# Designing a minibinder against an IS200-like transposase domain

The target is a transposase IS200-like domain-containing protein: MANTYNQIHIQFVFAVKHRNGLIHTTFKEELYKYIAGIIKFHNHKLLAINGMPDHLHILIGMRPTQSISDLMQDIKGSSSKWINQKKFLKVKFEWQEGYGAFSYSKSQVNIVVDYIKNQEQHHANKTFQEEYLEFLKIFEVEYDARYIFKEPA

The starting design is a 63-residue minibinder: QLRIVGDGSEEDRKDVAEILSNLERTKASKEELKEAFKYFVKKGISSFLMMIVIWTIRMLLDQ

Co-folded model of the target and the binder:
Amino acid sequence: MANTYNQIHIQFVFAVKHRNGLIHTTFKEELYKYIAGIIKFHNHKLLAINGMPDHLHILIGMRPTQSISDLMQDIKGSSSKWINQKKFLKVKFEWQEGYGAFSYSKSQVNIVVDYIKNQEQHHANKTFQEEYLEFLKIFEVEYDARYIFKEPA
Amino acid sequence: QLRIVGDGSEEDRKDVAEILSNLERTKASKEELKEAFKYFVKKGISSFLMMIVIWTIRMLLDQ
């Protein structure tokens, strides 16, 4: 039934609306299991899922049975509804509109899997703003603190 | 290959996707990664796009 040579290896990246760090450790594993269930229901292969409080990385072996936009709509729509229904938060949870999708050759898959799974070791629960400031320091980039974190129009 | 949907201007999404794909394909040096980061800081791309840039550059640095 399954035809694995038709799989495409795609990492999806998407973020909490306004980059709020709402994905707390108290429920993040339940969220990952919920998303894994959606992926399994669609007969795709989950290769890695991990993230930070404000965003997720999901790598899948995707079957050509649906568009990536349809899959992302299901994952984001269903998971946001589930988070709110479970009352994990005192505020409404929403995903930011949009996503990034990276395609990989078969030879790249294991490296990407390892990097996603070890993301906490690399990021240490930093917010986006903390990571951005770290990069500005590492690369010695001048910036104006008044503007660096303002959302564009 | 990288594709970005929905957030940021179409120009910025294409710019991020093209530059990051080239950095990965060419196994860019640390100096090239630094110049790409500086470029995007100066351009003032959205926080979502910058998250993708930072994640990608960090992954490449750790290779």

The site combines a β-sheet with neighboring helices. The binder's first strand pairs with target residues Tyr99 to Ser103. Its helix 3 lies across the sheet and the target's Tyr115, Phe128, Tyr132 and Phe135, while helix 2 covers Phe139 and Val141. All structures and binding effects described here are computed, not measured.

Each variant is compared with the parent sequence, the best design so far, and its changes carry forward only if it scores higher. Changed residues always belong to the binder.

## Helix 3 and its neighbors

The first variant combines Ile52→Tyr and Arg58→Val. Ile52 grazes the target's Gly100 and Phe102; Arg58 forms a salt bridge with Glu134 and rests on Phe135. Predicted affinity decreases. Tyr52 hydrogen-bonds to the target backbone at Val13 and Gly100, and Val58 touches His123 and Phe135. The missing salt bridge may outweigh these gains, though neither change is tested alone.

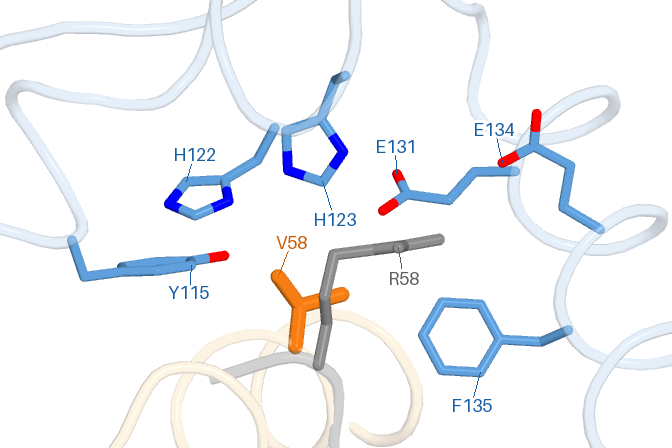
Arg58→Val near target Glu134 and Phe135, with the old side chain gray, the new one orange and target residues blue. In every panel, a dashed line is a polar contact in that particular model; some don't hold up in repeat predictions, and the text doesn't count them.

Leu2→Glu and Phe48→Tyr alter residues that lie against the target's Phe102 and its Ala15, Gly98 and Tyr99, respectively. This variant scores below the parent sequence. Tyr48 hydrogen-bonds to the Tyr99 backbone but leaves Ala15, and the binder's Gln1 loses its pairing with Ser103. Glu2 still meets Phe102, where a charge is probably a poor substitute for leucine.

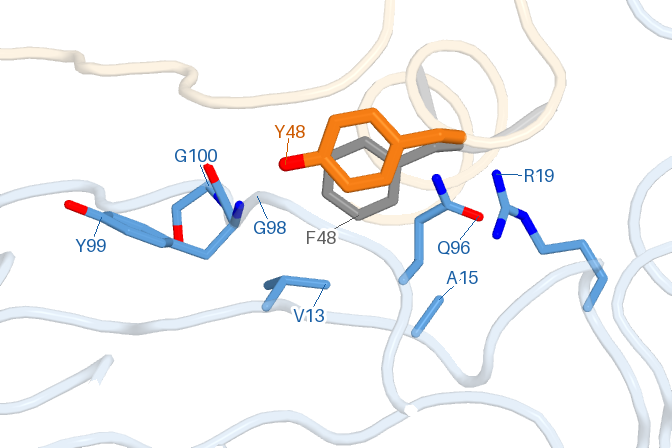
Phe48→Tyr with target Ala15, Gln96, Gly98 and Tyr99.

Ile57→Leu reshapes a side chain touching the target's Phe135 and Phe139. Predicted affinity is about the same. Leu57 keeps only Phe135, but the binder's Leu61 now reaches both rings, which may compensate.

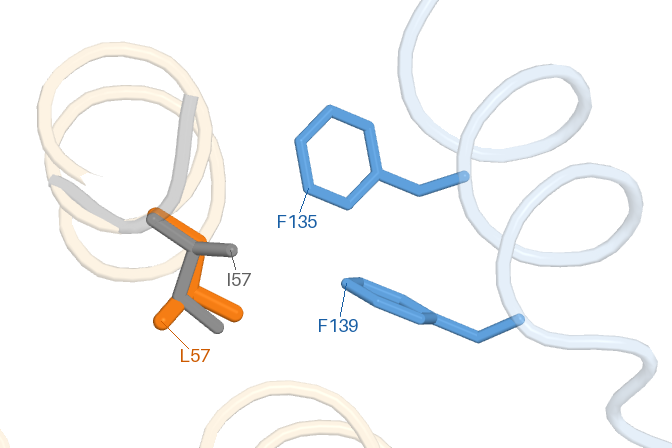
Ile57→Leu beside target Phe135 and Phe139.

Trp55→Tyr replaces a ring that sits among the target's Gln11, His57, Phe102 and Tyr115 and hydrogen-bonds to His57. The change is expected to reduce affinity. Tyr55 contacts His55, His57 and His123, but loses that hydrogen bond and the packing against Gln11, Phe102 and Tyr115. The larger indole apparently spans this pocket better.

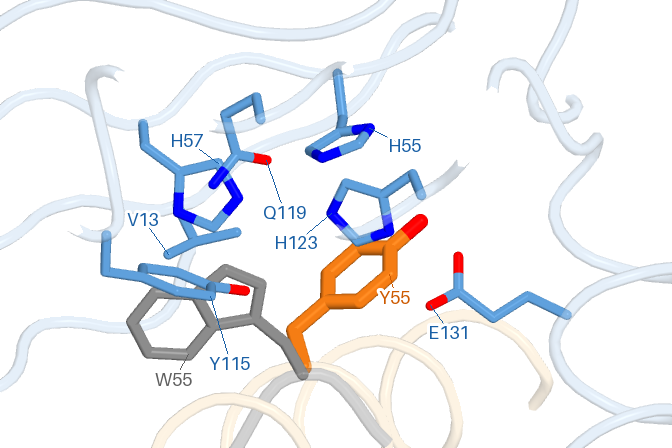
Trp55→Tyr among target His55, His57, Tyr115 and His123.

Leu33→Phe, Ser46→Tyr and Asp62→Met come together. Leu33 brushes the target's Phe139, Ser46 touches Pro152, and Asp62 lies against Tyr115 and hydrogen-bonds to His122. The result is expected to be a weaker binder. Phe33 remains peripheral, Tyr46 spreads over Lys150 to Pro152, and Met62 keeps only Tyr115. The binder's Trp55 loses its His57 bond and Tyr115 packing, a possible cause that cannot be traced to one change.

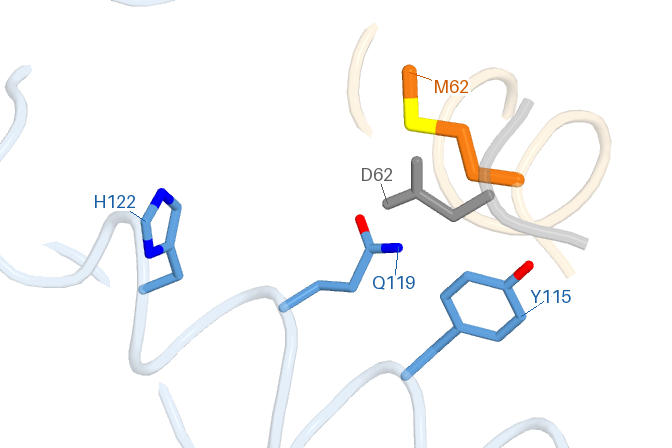
Asp62→Met near target Tyr115, Gln119 and His122.

## The paired strand and surrounding helices

Gln1→Glu and Lys34→Arg change a residue paired with the target's Ser103 and one resting on Phe139. The variant scores about level with the parent sequence. Glu1 keeps the pairing, which uses only backbone atoms. Arg34 adds a hydrogen bond to the Phe139 backbone, while the binder's Asp62 loses its bond to His122.

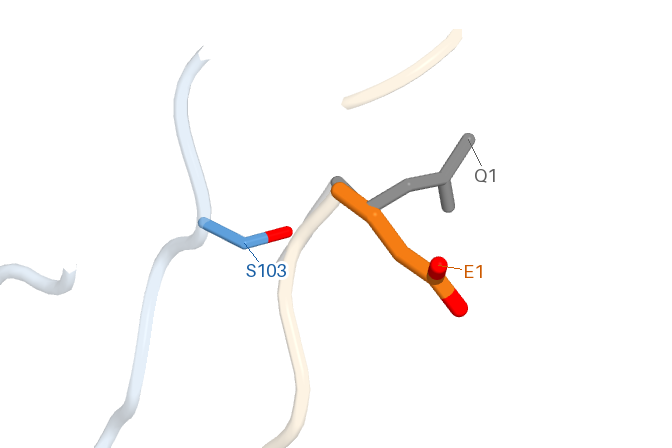
Gln1→Glu beside target Ser103.

Gln1→Glu next accompanies Glu24→Met and Met59→Lys. Glu24 hydrogen-bonds to the target's Gln108, and Met59 lies against Tyr115. Predicted affinity increases, and this variant becomes the parent sequence. Met24 settles against Phe102, Lys59 retains Tyr115, and the binder's Ile52 reaches Val13. Covering an aromatic ring with methionine plausibly helps, but the credit belongs to the combination.

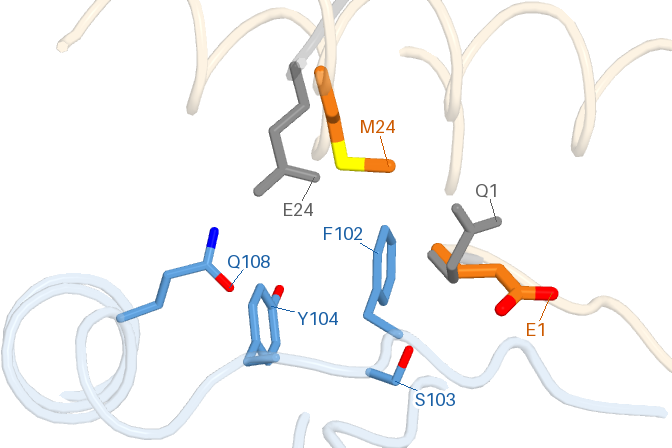
Gln1→Glu and Glu24→Met with target Phe102, Ser103 and Gln108.

Val5→Trp enlarges a residue that pairs with the target's Tyr99 and leans against it. Predicted affinity hardly moves. Trp5 preserves both interactions and extends to Ile68 and Ala101, so there seems to be room here, with little reward for filling it.

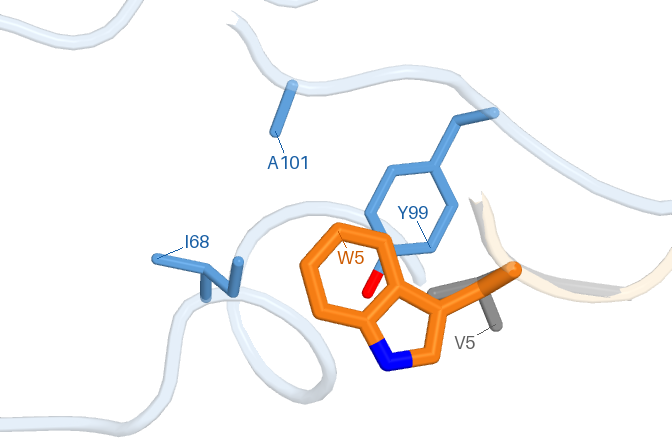
Val5→Trp with target Ile68, Tyr99 and Ala101.

Glu1→Ile is paired with Ser47→Val. Glu1 binds the target's Ser103 through its backbone, while Ser47 hydrogen-bonds to Arg19 and Glu151 and touches Phe128. Together the changes are expected to hurt. Ile1 maintains the pairing, and Val47 touches Arg19 and Phe128 without any hydrogen bond. Removing a hydroxyl between charged partners is the likelier cost.

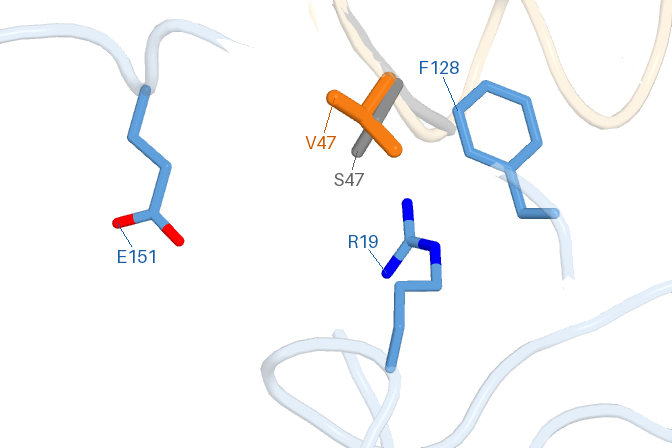
Ser47→Val among target Arg19, Phe128 and Glu151.

Ile4→Glu and Val5→Tyr affect adjacent strand positions. Ile4 only skims the target's Tyr99 and Gly100, and Val5 pairs with Tyr99. This variant scores far below the parent sequence, and no reliable binding arrangement emerges. Since position 5 tolerates tryptophan, bulk alone is an unlikely cause; the charge at position 4 may disrupt the strand.

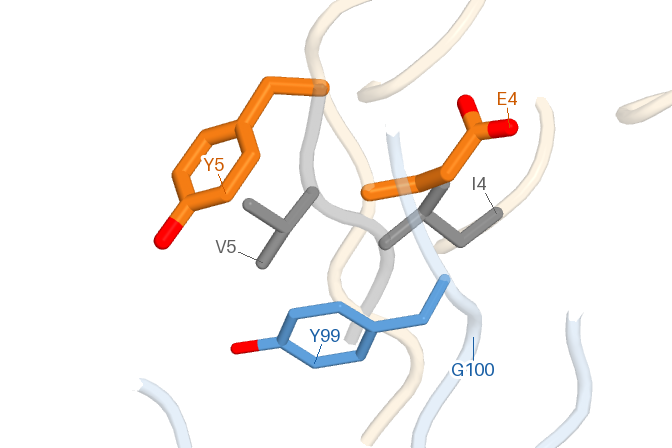
Ile4→Glu and Val5→Tyr, overlaid on the parent sequence's pose, with target Tyr99 and Gly100.

Val5→Gly removes the side chain touching the target's Tyr99, and Ile45→Val shortens one that grazes Pro152. The pair is expected to reduce affinity. Gly5 keeps the backbone pairing but loses the packing, Val45 brushes Lys150, and the binder's Ser47 loses its bond to Arg19. Glycine's flexibility may also loosen the strand.

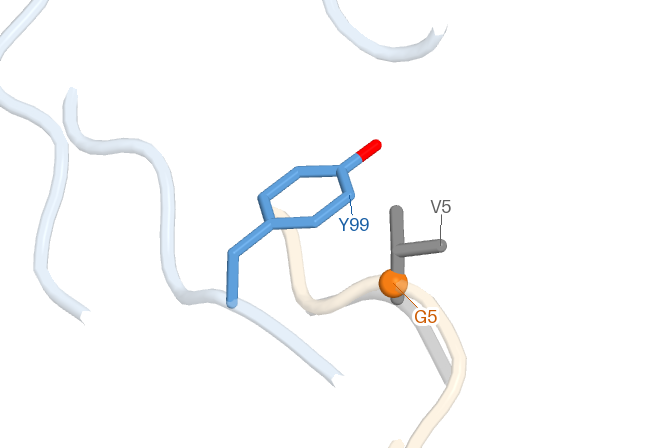
Val5→Gly beside target Tyr99.

Leu2→Phe, Met24→Ile and Ser46→Ile arrive together. Leu2 covers the target's Gly100 and Phe102, Met24 also meets Phe102, and Ser46 touches Pro152. Predicted affinity decreases sharply. Phe2 retains only Phe102, Ile24 has no consistent target contact, and Ile46 scarcely reaches Pro152. The binder's Trp55 also leaves Phe102, suggesting that packing around this ring is disturbed.

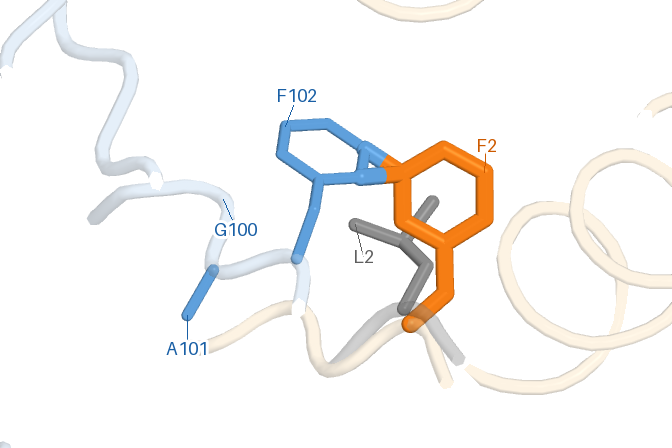
Leu2→Phe with target Gly100, Ala101 and Phe102.

## Contacts across the three helices

Leu2→Glu returns with Leu33→Gln and Phe37→Ile. Leu2 covers the target's Gly100 and Phe102, Leu33 brushes Phe139, and Phe37 nests among Tyr132, Phe135, Leu136, Phe139 and Val141. The variant is expected to be a much weaker binder, and its placement on the target is uncertain. Isoleucine may underfill that hydrophobic patch, and the polar replacements may destabilize the binder, but these effects cannot be separated.

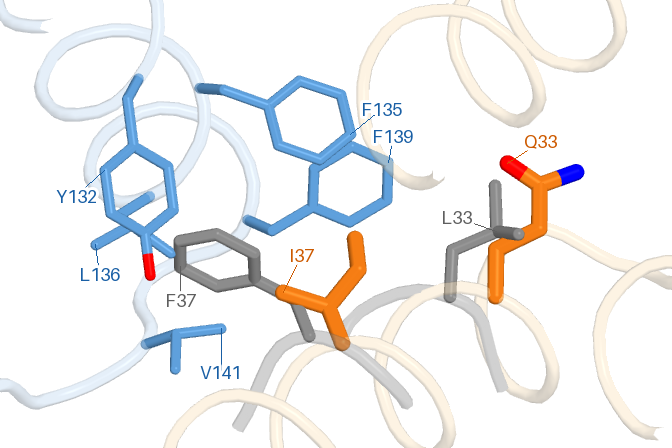
Phe37→Ile and Leu33→Gln with target Tyr132, Phe135, Leu136, Phe139 and Val141.

Ser21→Asn changes a helix 1 residue with no consistent target contact. It scores above the parent sequence and is carried forward. Asn21 also stays clear of the target, and the small shifts in contacts elsewhere do not explain the gain.

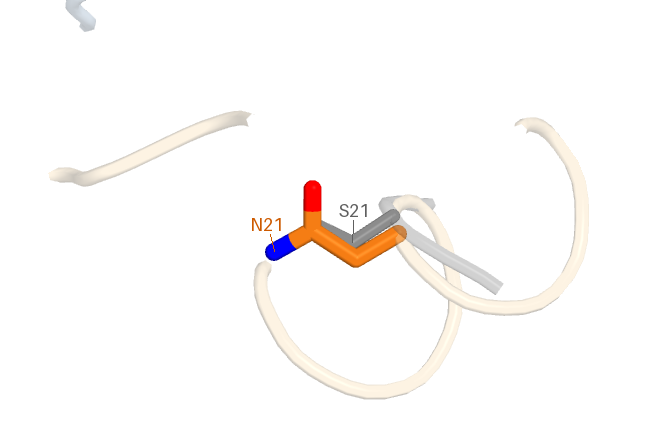
Ser21→Asn, with no target residue near enough to draw.

Asp7→Thr is combined with Trp55→Ser. Asp7 hydrogen-bonds to the target's Gln96 and touches Glu97; Trp55 fills its pocket, bonding to His57 and, in this parent sequence, Glu120. The changes are expected to hurt greatly. Thr7 keeps only Glu97, and Ser55 makes just a backbone hydrogen bond to Tyr115. An emptied pocket is the probable cause, consistent with the milder loss for tyrosine.

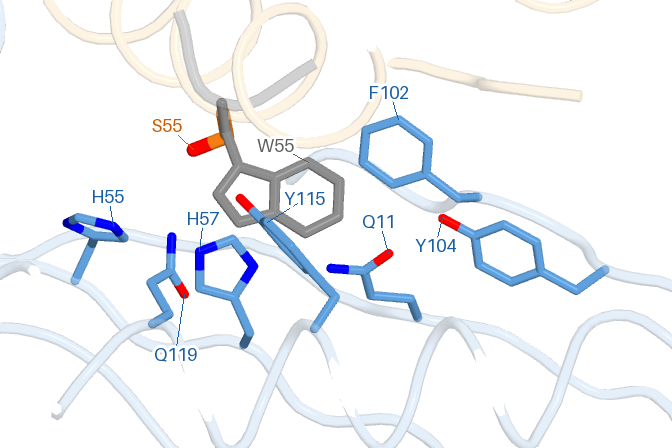
Trp55→Ser among target Gln11, His57, Phe102 and Tyr115.

Glu1→Met and Lys34→Arg revisit the residues at the target's Ser103 and Phe139. They are expected to enhance affinity, and both enter the parent sequence. Met1 preserves the pairing, Arg34 again bonds to the Phe139 backbone, and the binder's Lys30 and Val41 regain Phe139 and Val141. Arg34 brought no net gain earlier alongside Glu1, so the improvement may depend on Met1 or on the intervening changes.

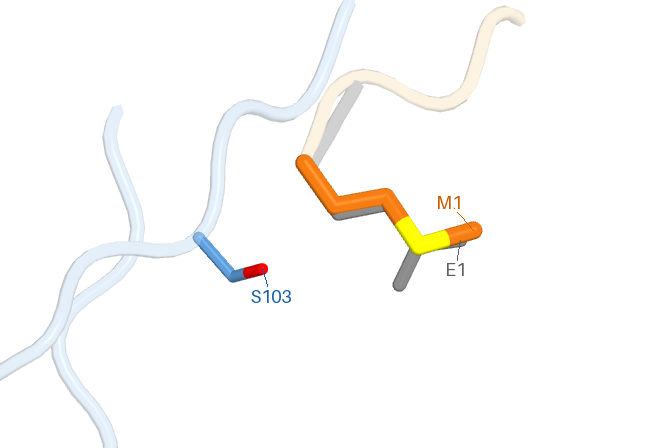
Glu1→Met beside target Ser103.

Ile54→Val trims a side chain lying against the target's Tyr132 and Phe135. Predicted affinity decreases. Val54 touches Phe128, Glu131 and Phe135 but loses Tyr132, and the binder's Ser47 slips off Phe128. Isoleucine's extra carbon probably helps seat the helix.

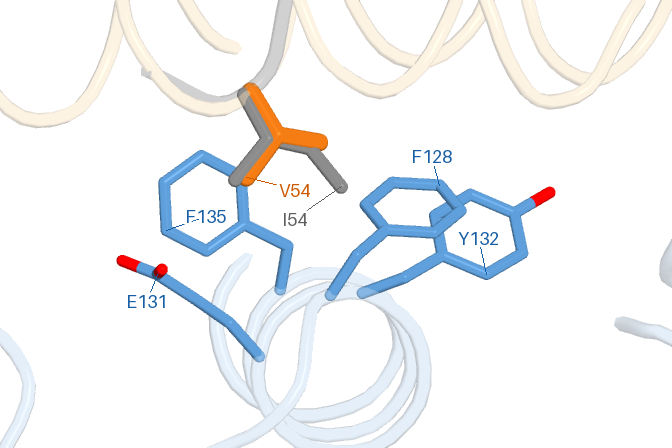
Ile54→Val among target Phe128, Glu131, Tyr132 and Phe135.

## What the target favors

The best design scores far above the start and has a confidently predicted interface. It carries Gln1→Met, Ser21→Asn, Glu24→Met, Lys34→Arg and Met59→Lys: MLRIVGDGSEEDRKDVAEILNNLMRTKASKEELREAFKYFVKKGISSFLMMIVIWTIRKLLDQ

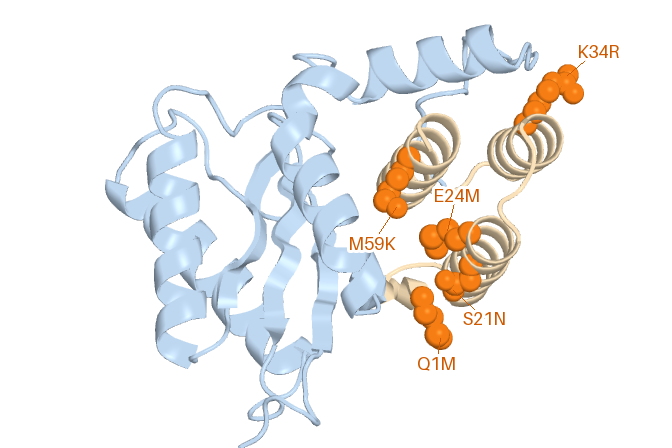
The final complex, with the target pale blue, the binder pale orange and side chains that differ from the start as orange spheres.

The predictions favor a binder strand paired with the target's Tyr99 to Ser103, with leucine at position 2, isoleucine at 4 and valine or tryptophan at 5. Met24 helps cover the target's Phe102. In helix 3, the clearest preferences are tryptophan at 55, bonded to the target's His57, and isoleucine at 54; position 57 accepts isoleucine or leucine.

Evidence from combined changes also favors keeping the binder's Phe37 and Phe48 on their largely hydrophobic patches, Ser47 between the target's Arg19 and Glu151, and Arg58 opposite Glu134. The predictions argue against shrinking the hydrophobic anchors, placing glutamate at 2 or 4 or glycine at 5, and trading those polar partnerships for nonpolar contact.